# Mutations in a nanobody against a Knr4/Smi1-like protein

The target was a bacterial Knr4/Smi1-like domain-containing protein, possibly a single domain of it.

Target sequence: MLSSKVIEFCQGKGWWHENVPKEYEEALKKLNIDLQSDFAQFYLHADDGPTFYSRHQEIYQICWVMENTVYLEDMTVAQLTLGLPEAYIPLDSFEGEGGFFYNRQTGEVVLVELGESIELFLNGESRPEWPDFNTFLEWYFELKEEKAI

Starting nanobody (VHH, 125 residues): EVQLVESGGGVVQPGRSLRLSCAASGFAFKYYVMHWVRQAPGKGLEWIGNILRGDITDYNPSLKSLVTISRDDSTNTLYLQMNSLRAEDTAIYYCARHGFGLSSPRHVLDRFDSWGKGTLVTVSS

The predicted pose of the binder on its target:
């Protein structure tokens, strides 16, 4: 279930839309994303154009990107060149030799950075920083610490 | 400051072989897909091929029997070996880096985020 803090934040920004585009549902199906997941609930309803911006970094509106770019080709290239399992999909453009990846099987999010960091991750010596997508979004949008983190 | 510098061009007789180099700096070379592209006088850009991490290559089918792409990640250098050169192989040869970034629905060459200045190969008797 998508975080109420994330929903309220998106509503306050005017990004939250009750009408879900058919194209966005089809994009998530092509990615093998469970439409009932918190990931799907965010991307079906939240829309600020091609990307969202926070922390001096953009992340995709992944449904828009699926419909308007060659995202699937970019995903395959990233997986192959970085050595990532197929379950990991990019959430951003990998600018600055680093980027966020979502694991479609576990719901985890990892920051992948070229160099030692990615090597430690691939060897199993480090773990994804966000155990689920809600935790990632609350961090990314800098949502307040009304709860113990 | 990504830099790509091609070298090894020059005048060469038909039927000979030539190896071009591309020296890369300012980025983590071994993680990037690298490409070779050429432009003959008065023609458009022609993709030659690419090489991924782990030396996985793909080539333009019309050139596959004539070229070999390799890389040396310890020296950050990309290579193009060309054999049995013909007059139609006269061109400026560029190396290019494939970006990881968001692609628009554009021509594949728009995904190359850094290009070298090129090296001229002239195949002439």

Numbering was sequential along each chain and followed no antibody scheme. The target site was largely helical, comprising parts of V65 to L82 and I118 to L122, along with strand residue Y60 and loop residues including S93, F94, E97 and L114.

No nanobody was made or assayed; all structures and binding effects were computed. Each variant was compared with the parent sequence, meaning the best design up to that point.

## R53->Y

In the binder's CDR2, R53 lay against target T81, hydrogen-bonded to the backbone of T81 and L82, and formed a salt bridge with E119. In short, R53->Y was predicted to bind worse. The variant could not be placed reliably on the target; tyrosine probably could not reproduce the polar contacts of the flexible, charged arginine.

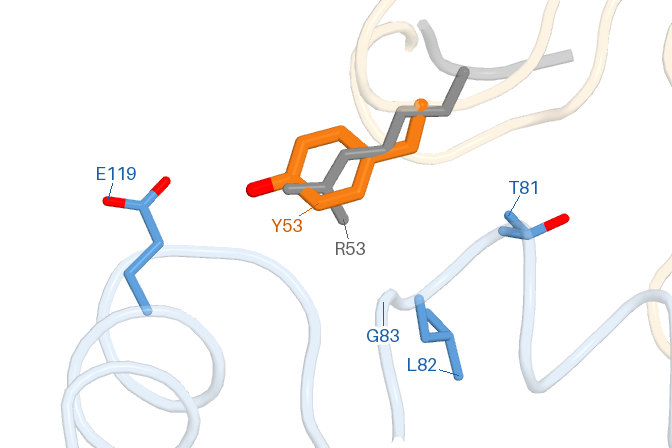
R53->Y, with the old side chain in gray, the new one in orange, and target T81, L82, G83 and E119 in blue. The close-ups each come from a single predicted structure, whose polar contacts are dashed; the text goes by what most predictions agree on, which may be fewer bonds.

## Y31->N

Binder Y31, in CDR1, rested on target L114 and I118 and hydrogen-bonded to E119. Y31->N amounted to a downgrade in predicted binding. No dependable pose emerged, but asparagine was plausibly too small and polar to cover this hydrophobic patch.

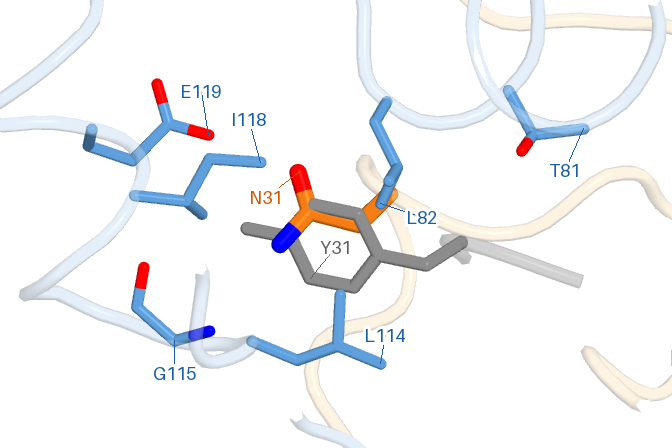
Y31->N beside target L114, I118 and E119.

## F27->H and Y32->S

In CDR1, binder F27 only grazed target E97, whereas Y32 hydrogen-bonded to E97 and lay against both it and L114. Introducing F27->H and Y32->S into the parent sequence loosened its modelled grip. The binding geometry was uncertain. Loss of the tyrosine contacts was a plausible cause, although the mutations were not separated.

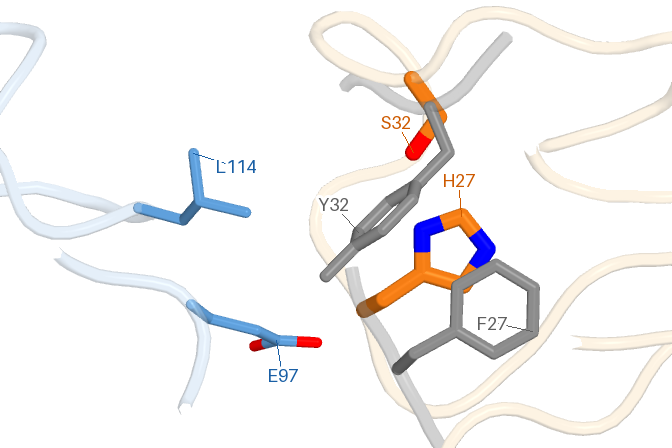
F27->H and Y32->S with target E97 and L114.

## L102->F

Binder L102, in CDR3, contacted target Y60, V65 and T69, and its backbone hydrogen-bonded to Y60. The prediction placed L102->F about level with the parent sequence, which was retained.

Phenylalanine kept the hydrogen bond, added a backbone bond to target S93, and lay against D74, A78, S93 and F94 instead. Binder P105 exchanged target T69 for W64, and binder R111 lost contact with target V70. The ring seemed to trade one surface for another without net benefit.

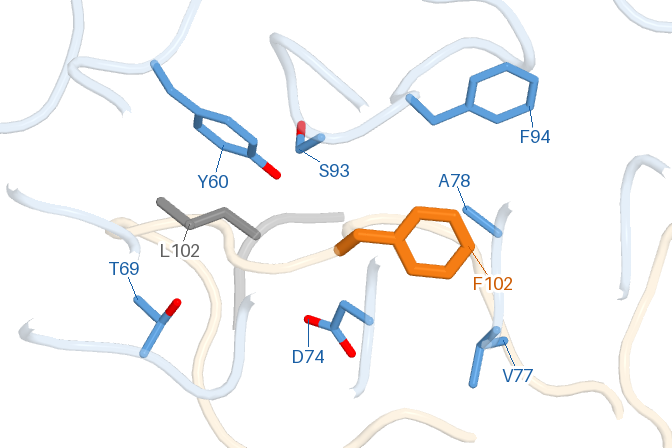
L102->F among target Y60, T69, D74, A78, S93 and F94.

## L102->V

The same leucine, against target Y60, V65 and T69, was shortened to valine. The L102->V form was predicted to perform far better than the parent sequence and replaced it.

Valine kept those neighbours and added target Y71, although the hydrogen bond to Y60 disappeared. Binder Y31 gained hydrogen bonds to target T81 and G115, and binder H98 met target V77. Binder L52, G101 and P105 lost interactions with target T81, S93 and N68, respectively. The compact, branched side chain may have seated CDR3 better and let the other loops settle.

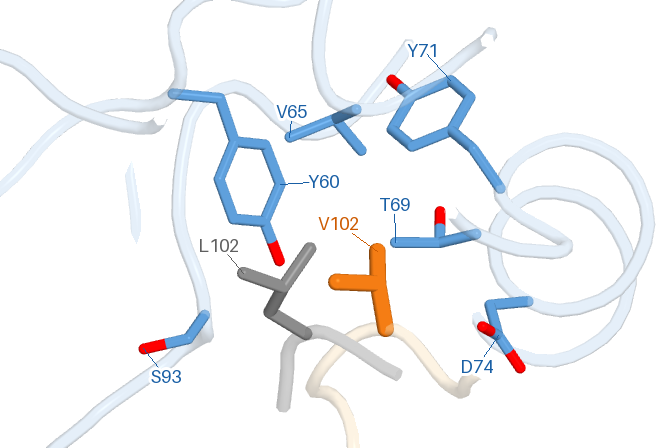
L102->V among target Y60, V65, T69 and Y71.

## Y31->R and G101->I

Binder Y31 now covered target L82, L114, I118 and E119, with hydrogen bonds to T81, G115 and E119. G101, in CDR3, only brushed target Y60, D74 and S93. Together, Y31->R and G101->I greatly weakened predicted binding, and no reliable pose was obtained. A charge on the hydrophobic patch, added bulk at the glycine, or both could have been responsible.

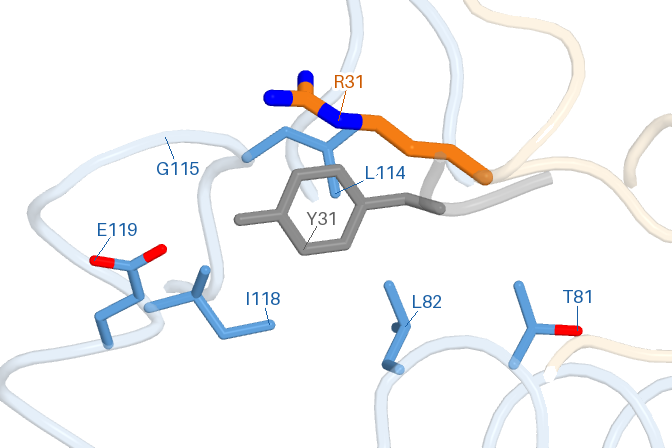
Y31->R beside target L82, L114, I118 and E119.

## H98->L

Binder H98, in CDR3, leaned on target V77. In brief, much worse binding was expected for H98->L. Leucine scarcely reached V77, and the backbone of binder Y31 lost its hydrogen bond to target T81. The flat histidine ring perhaps provided a fit that hydrophobicity alone could not.

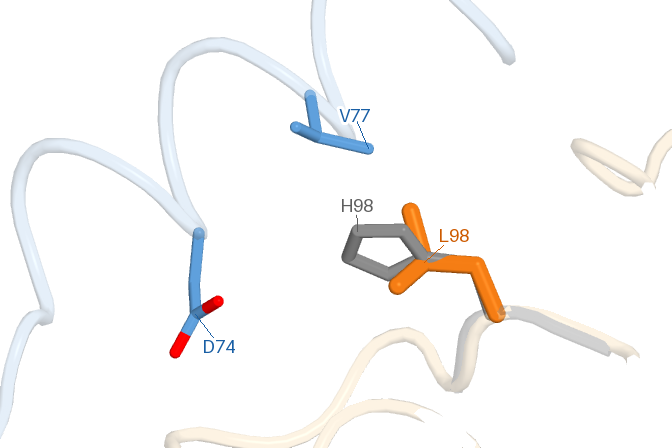
H98->L near target D74 and V77.

## Y31->W and P105->S

Binder Y31 was hydrogen-bonded to target T81, G115 and E119 around the L82, L114 and I118 patch, while P105, in CDR3, rested on target T69 and V70. Y31->W with P105->S represented an upgrade in predicted binding, and both mutations were carried forward.

Tryptophan gave up the bonds to G115 and E119, but kept the backbone bond to T81 and extended the packing to target L122. Serine only skimmed V70. Binder K30 took over from R53 in the salt bridge to target E119, R53 bonded to the T81 backbone, and binder V102 met target D74. Broader aromatic coverage may have helped, but neither mutation was examined alone.

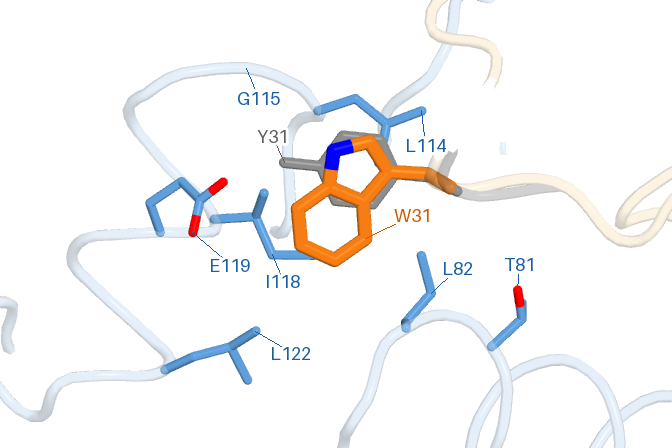
Y31->W against target L82, L114, I118, E119 and L122.

## Y32->R

Binder Y32 still lay across target E97 and L114, hydrogen-bonded to the glutamate. The computed ranking put Y32->R far below the parent sequence. Arginine made only marginal contact with target T81 and E97, and binder W31 lost contact with target E119. No salt bridge formed, suggesting that a complementary charge could not replace a well-positioned ring.

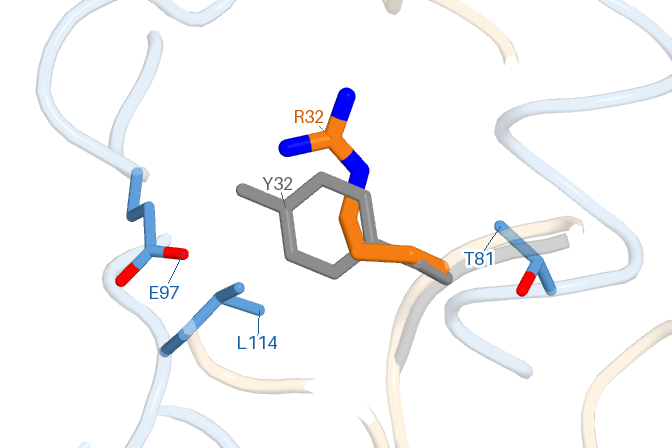
Y32->R with target T81, E97 and L114.

## Y32->V

Valine was next substituted for the same tyrosine at target E97 and L114. Grafting Y32->V onto the parent sequence greatly loosened its predicted hold. Valine lost those contacts and merely brushed target T81, probably because it lacked both the ring's reach and its hydroxyl group.

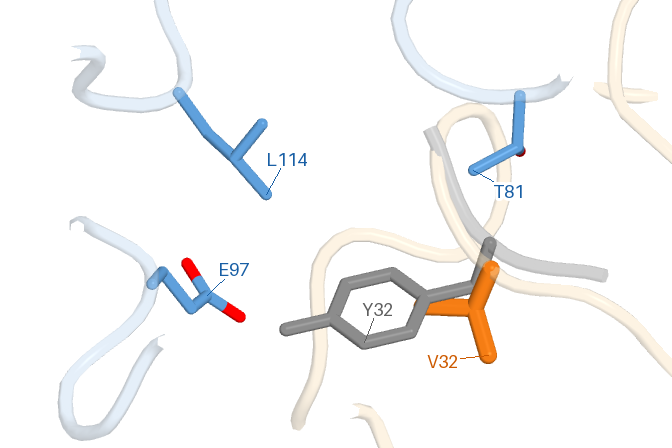
Y32->V with target T81, E97 and L114.

## F100->H

Binder F100, in CDR3, sat among target A78, T81, L82 and F94. The F100->H form performed far worse than the parent sequence in the prediction. Histidine retained only F94, and binder W31 lost its backbone bond to target T81. A smaller, more polar ring appeared poorly suited to this mostly nonpolar pocket.

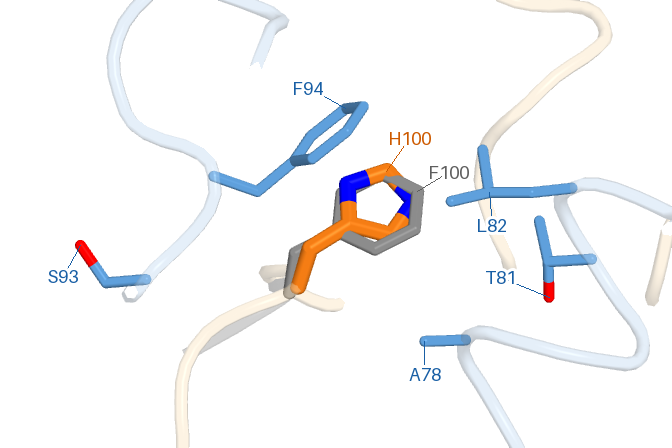
F100->H among target A78, T81, L82 and F94.

## S104->R

Binder S104, in CDR3, lightly touched target N68 and T69. S104->R had essentially no effect on predicted binding and was not kept. Arginine made similarly faint contact with these residues and target W64, consistent with a peripheral position that had room for a long side chain.

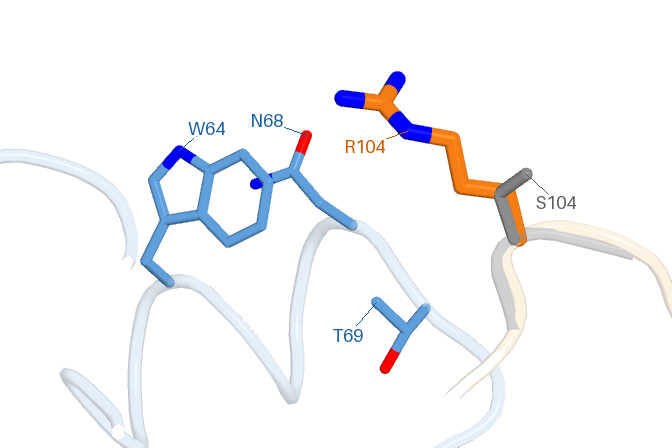
S104->R near target W64, N68 and T69.

## R53->G

Binder R53, now without its salt bridge, still hydrogen-bonded to the backbone of target T81. In short, R53->G was expected to bind far worse. Glycine made no lasting contact, and the backbone bond from binder W31 to T81 was also lost. Removal of the arginine's hydrogen bond, perhaps with increased CDR2 flexibility, offered a likely explanation.

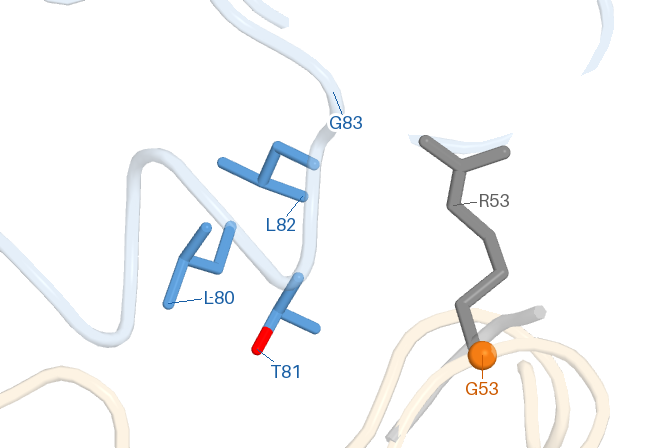
R53->G beside target L80, T81, L82 and G83.

## V33->L

Binder V33, in CDR1, rested against target T81. V33->L was an upgrade in modelled binding and entered the parent sequence.

Leucine itself only grazed target V77 and T81, while binder L52 regained contact with T81. Binder W31 lost its backbone bond to T81, so that bond was apparently dispensable, and binder V102 lost contact with target D74. These changes did not clearly explain the gain.

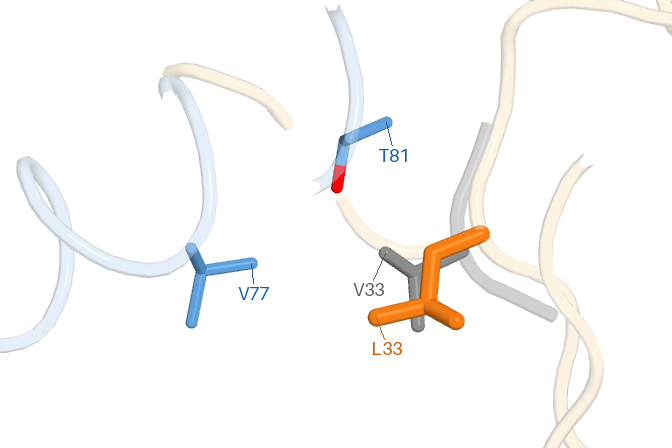
V33->L near target V77 and T81.

## L33->D and V102->I

Binder L33 lightly touched target V77 and T81, while V102 nestled among target Y60, V65, T69 and Y71. The prediction placed L33->D with V102->I far below the parent sequence. Aspartate kept the faint contacts, and isoleucine retained all but Y71. A poorly solvated charge or a less exact fit at position 102 might have caused the loss; their effects were not separated.

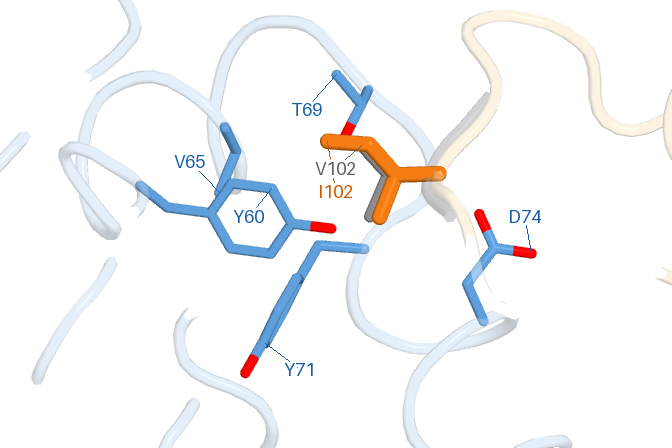
V102->I among target Y60, V65, T69 and Y71.

## F100->E and V102->T

Binder F100 occupied the pocket of target A78, T81, L82 and F94, and V102 that of Y60, V65, T69 and Y71. Adding F100->E and V102->T to the parent sequence sharply loosened its predicted grip, leaving no trustworthy pose. Greater polarity at these hydrophobic positions was a likely cause, though neither mutation could be singled out.

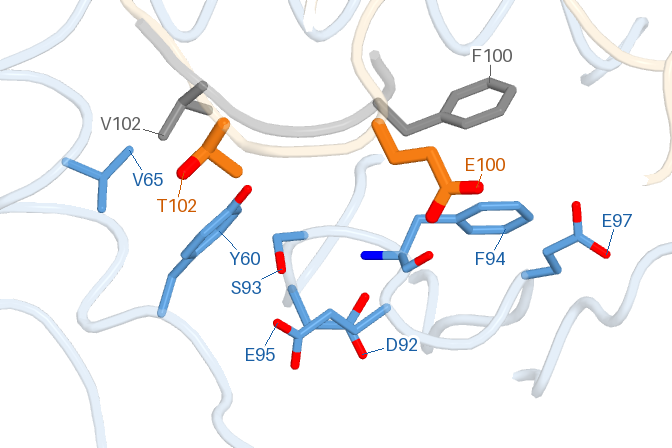
F100->E and V102->T laid onto the parent's pose, with target Y60, V65, S93 and F94.

## Final design and target preferences

The best design overall carried Y31->W, V33->L, L102->V and P105->S. It was predicted to bind far better than the starting nanobody, and its interface was modelled with confidence.

Final sequence: EVQLVESGGGVVQPGRSLRLSCAASGFAFKWYLMHWVRQAPGKGLEWIGNILRGDITDYNPSLKSLVTISRDDSTNTLYLQMNSLRAEDTAIYYCARHGFGVSSSRHVLDRFDSWGKGTLVTVSS

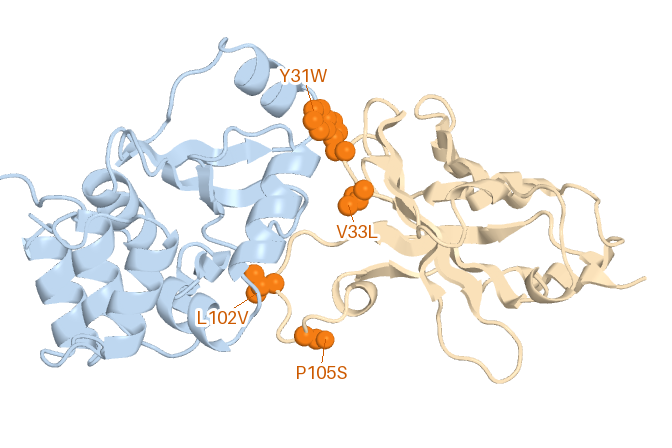
The final complex, with the target in pale blue, the binder in pale orange and side chains differing from the start as orange spheres.

The predictions favored closely fitted hydrophobic and aromatic side chains on the binder. These were tryptophan at 31 over target L82, L114, I118 and L122 (introduced together with serine at 105), phenylalanine at 100 in the pocket by target F94, and compact valine at 102 against target Y60 and Y71. Histidine was preferred to leucine at 98, and leucine to valine at 33, while position 104 tolerated arginine.

Among polar contacts, they favored tyrosine at 32 bonded to target E97 and arginine at 53 bonded to the target T81 backbone. The final model also paired binder K30 with target E119, R106 with E73, and R111 with E73 and D74, although these basic residues were never varied.

The predictions argued against replacing Y32, R53 or F100, and against a small polar residue at 31. Variants with charge at 31, 33 or 100, bulk at 101, or isoleucine or threonine at 102 were also disfavored, but that evidence came only from paired mutations.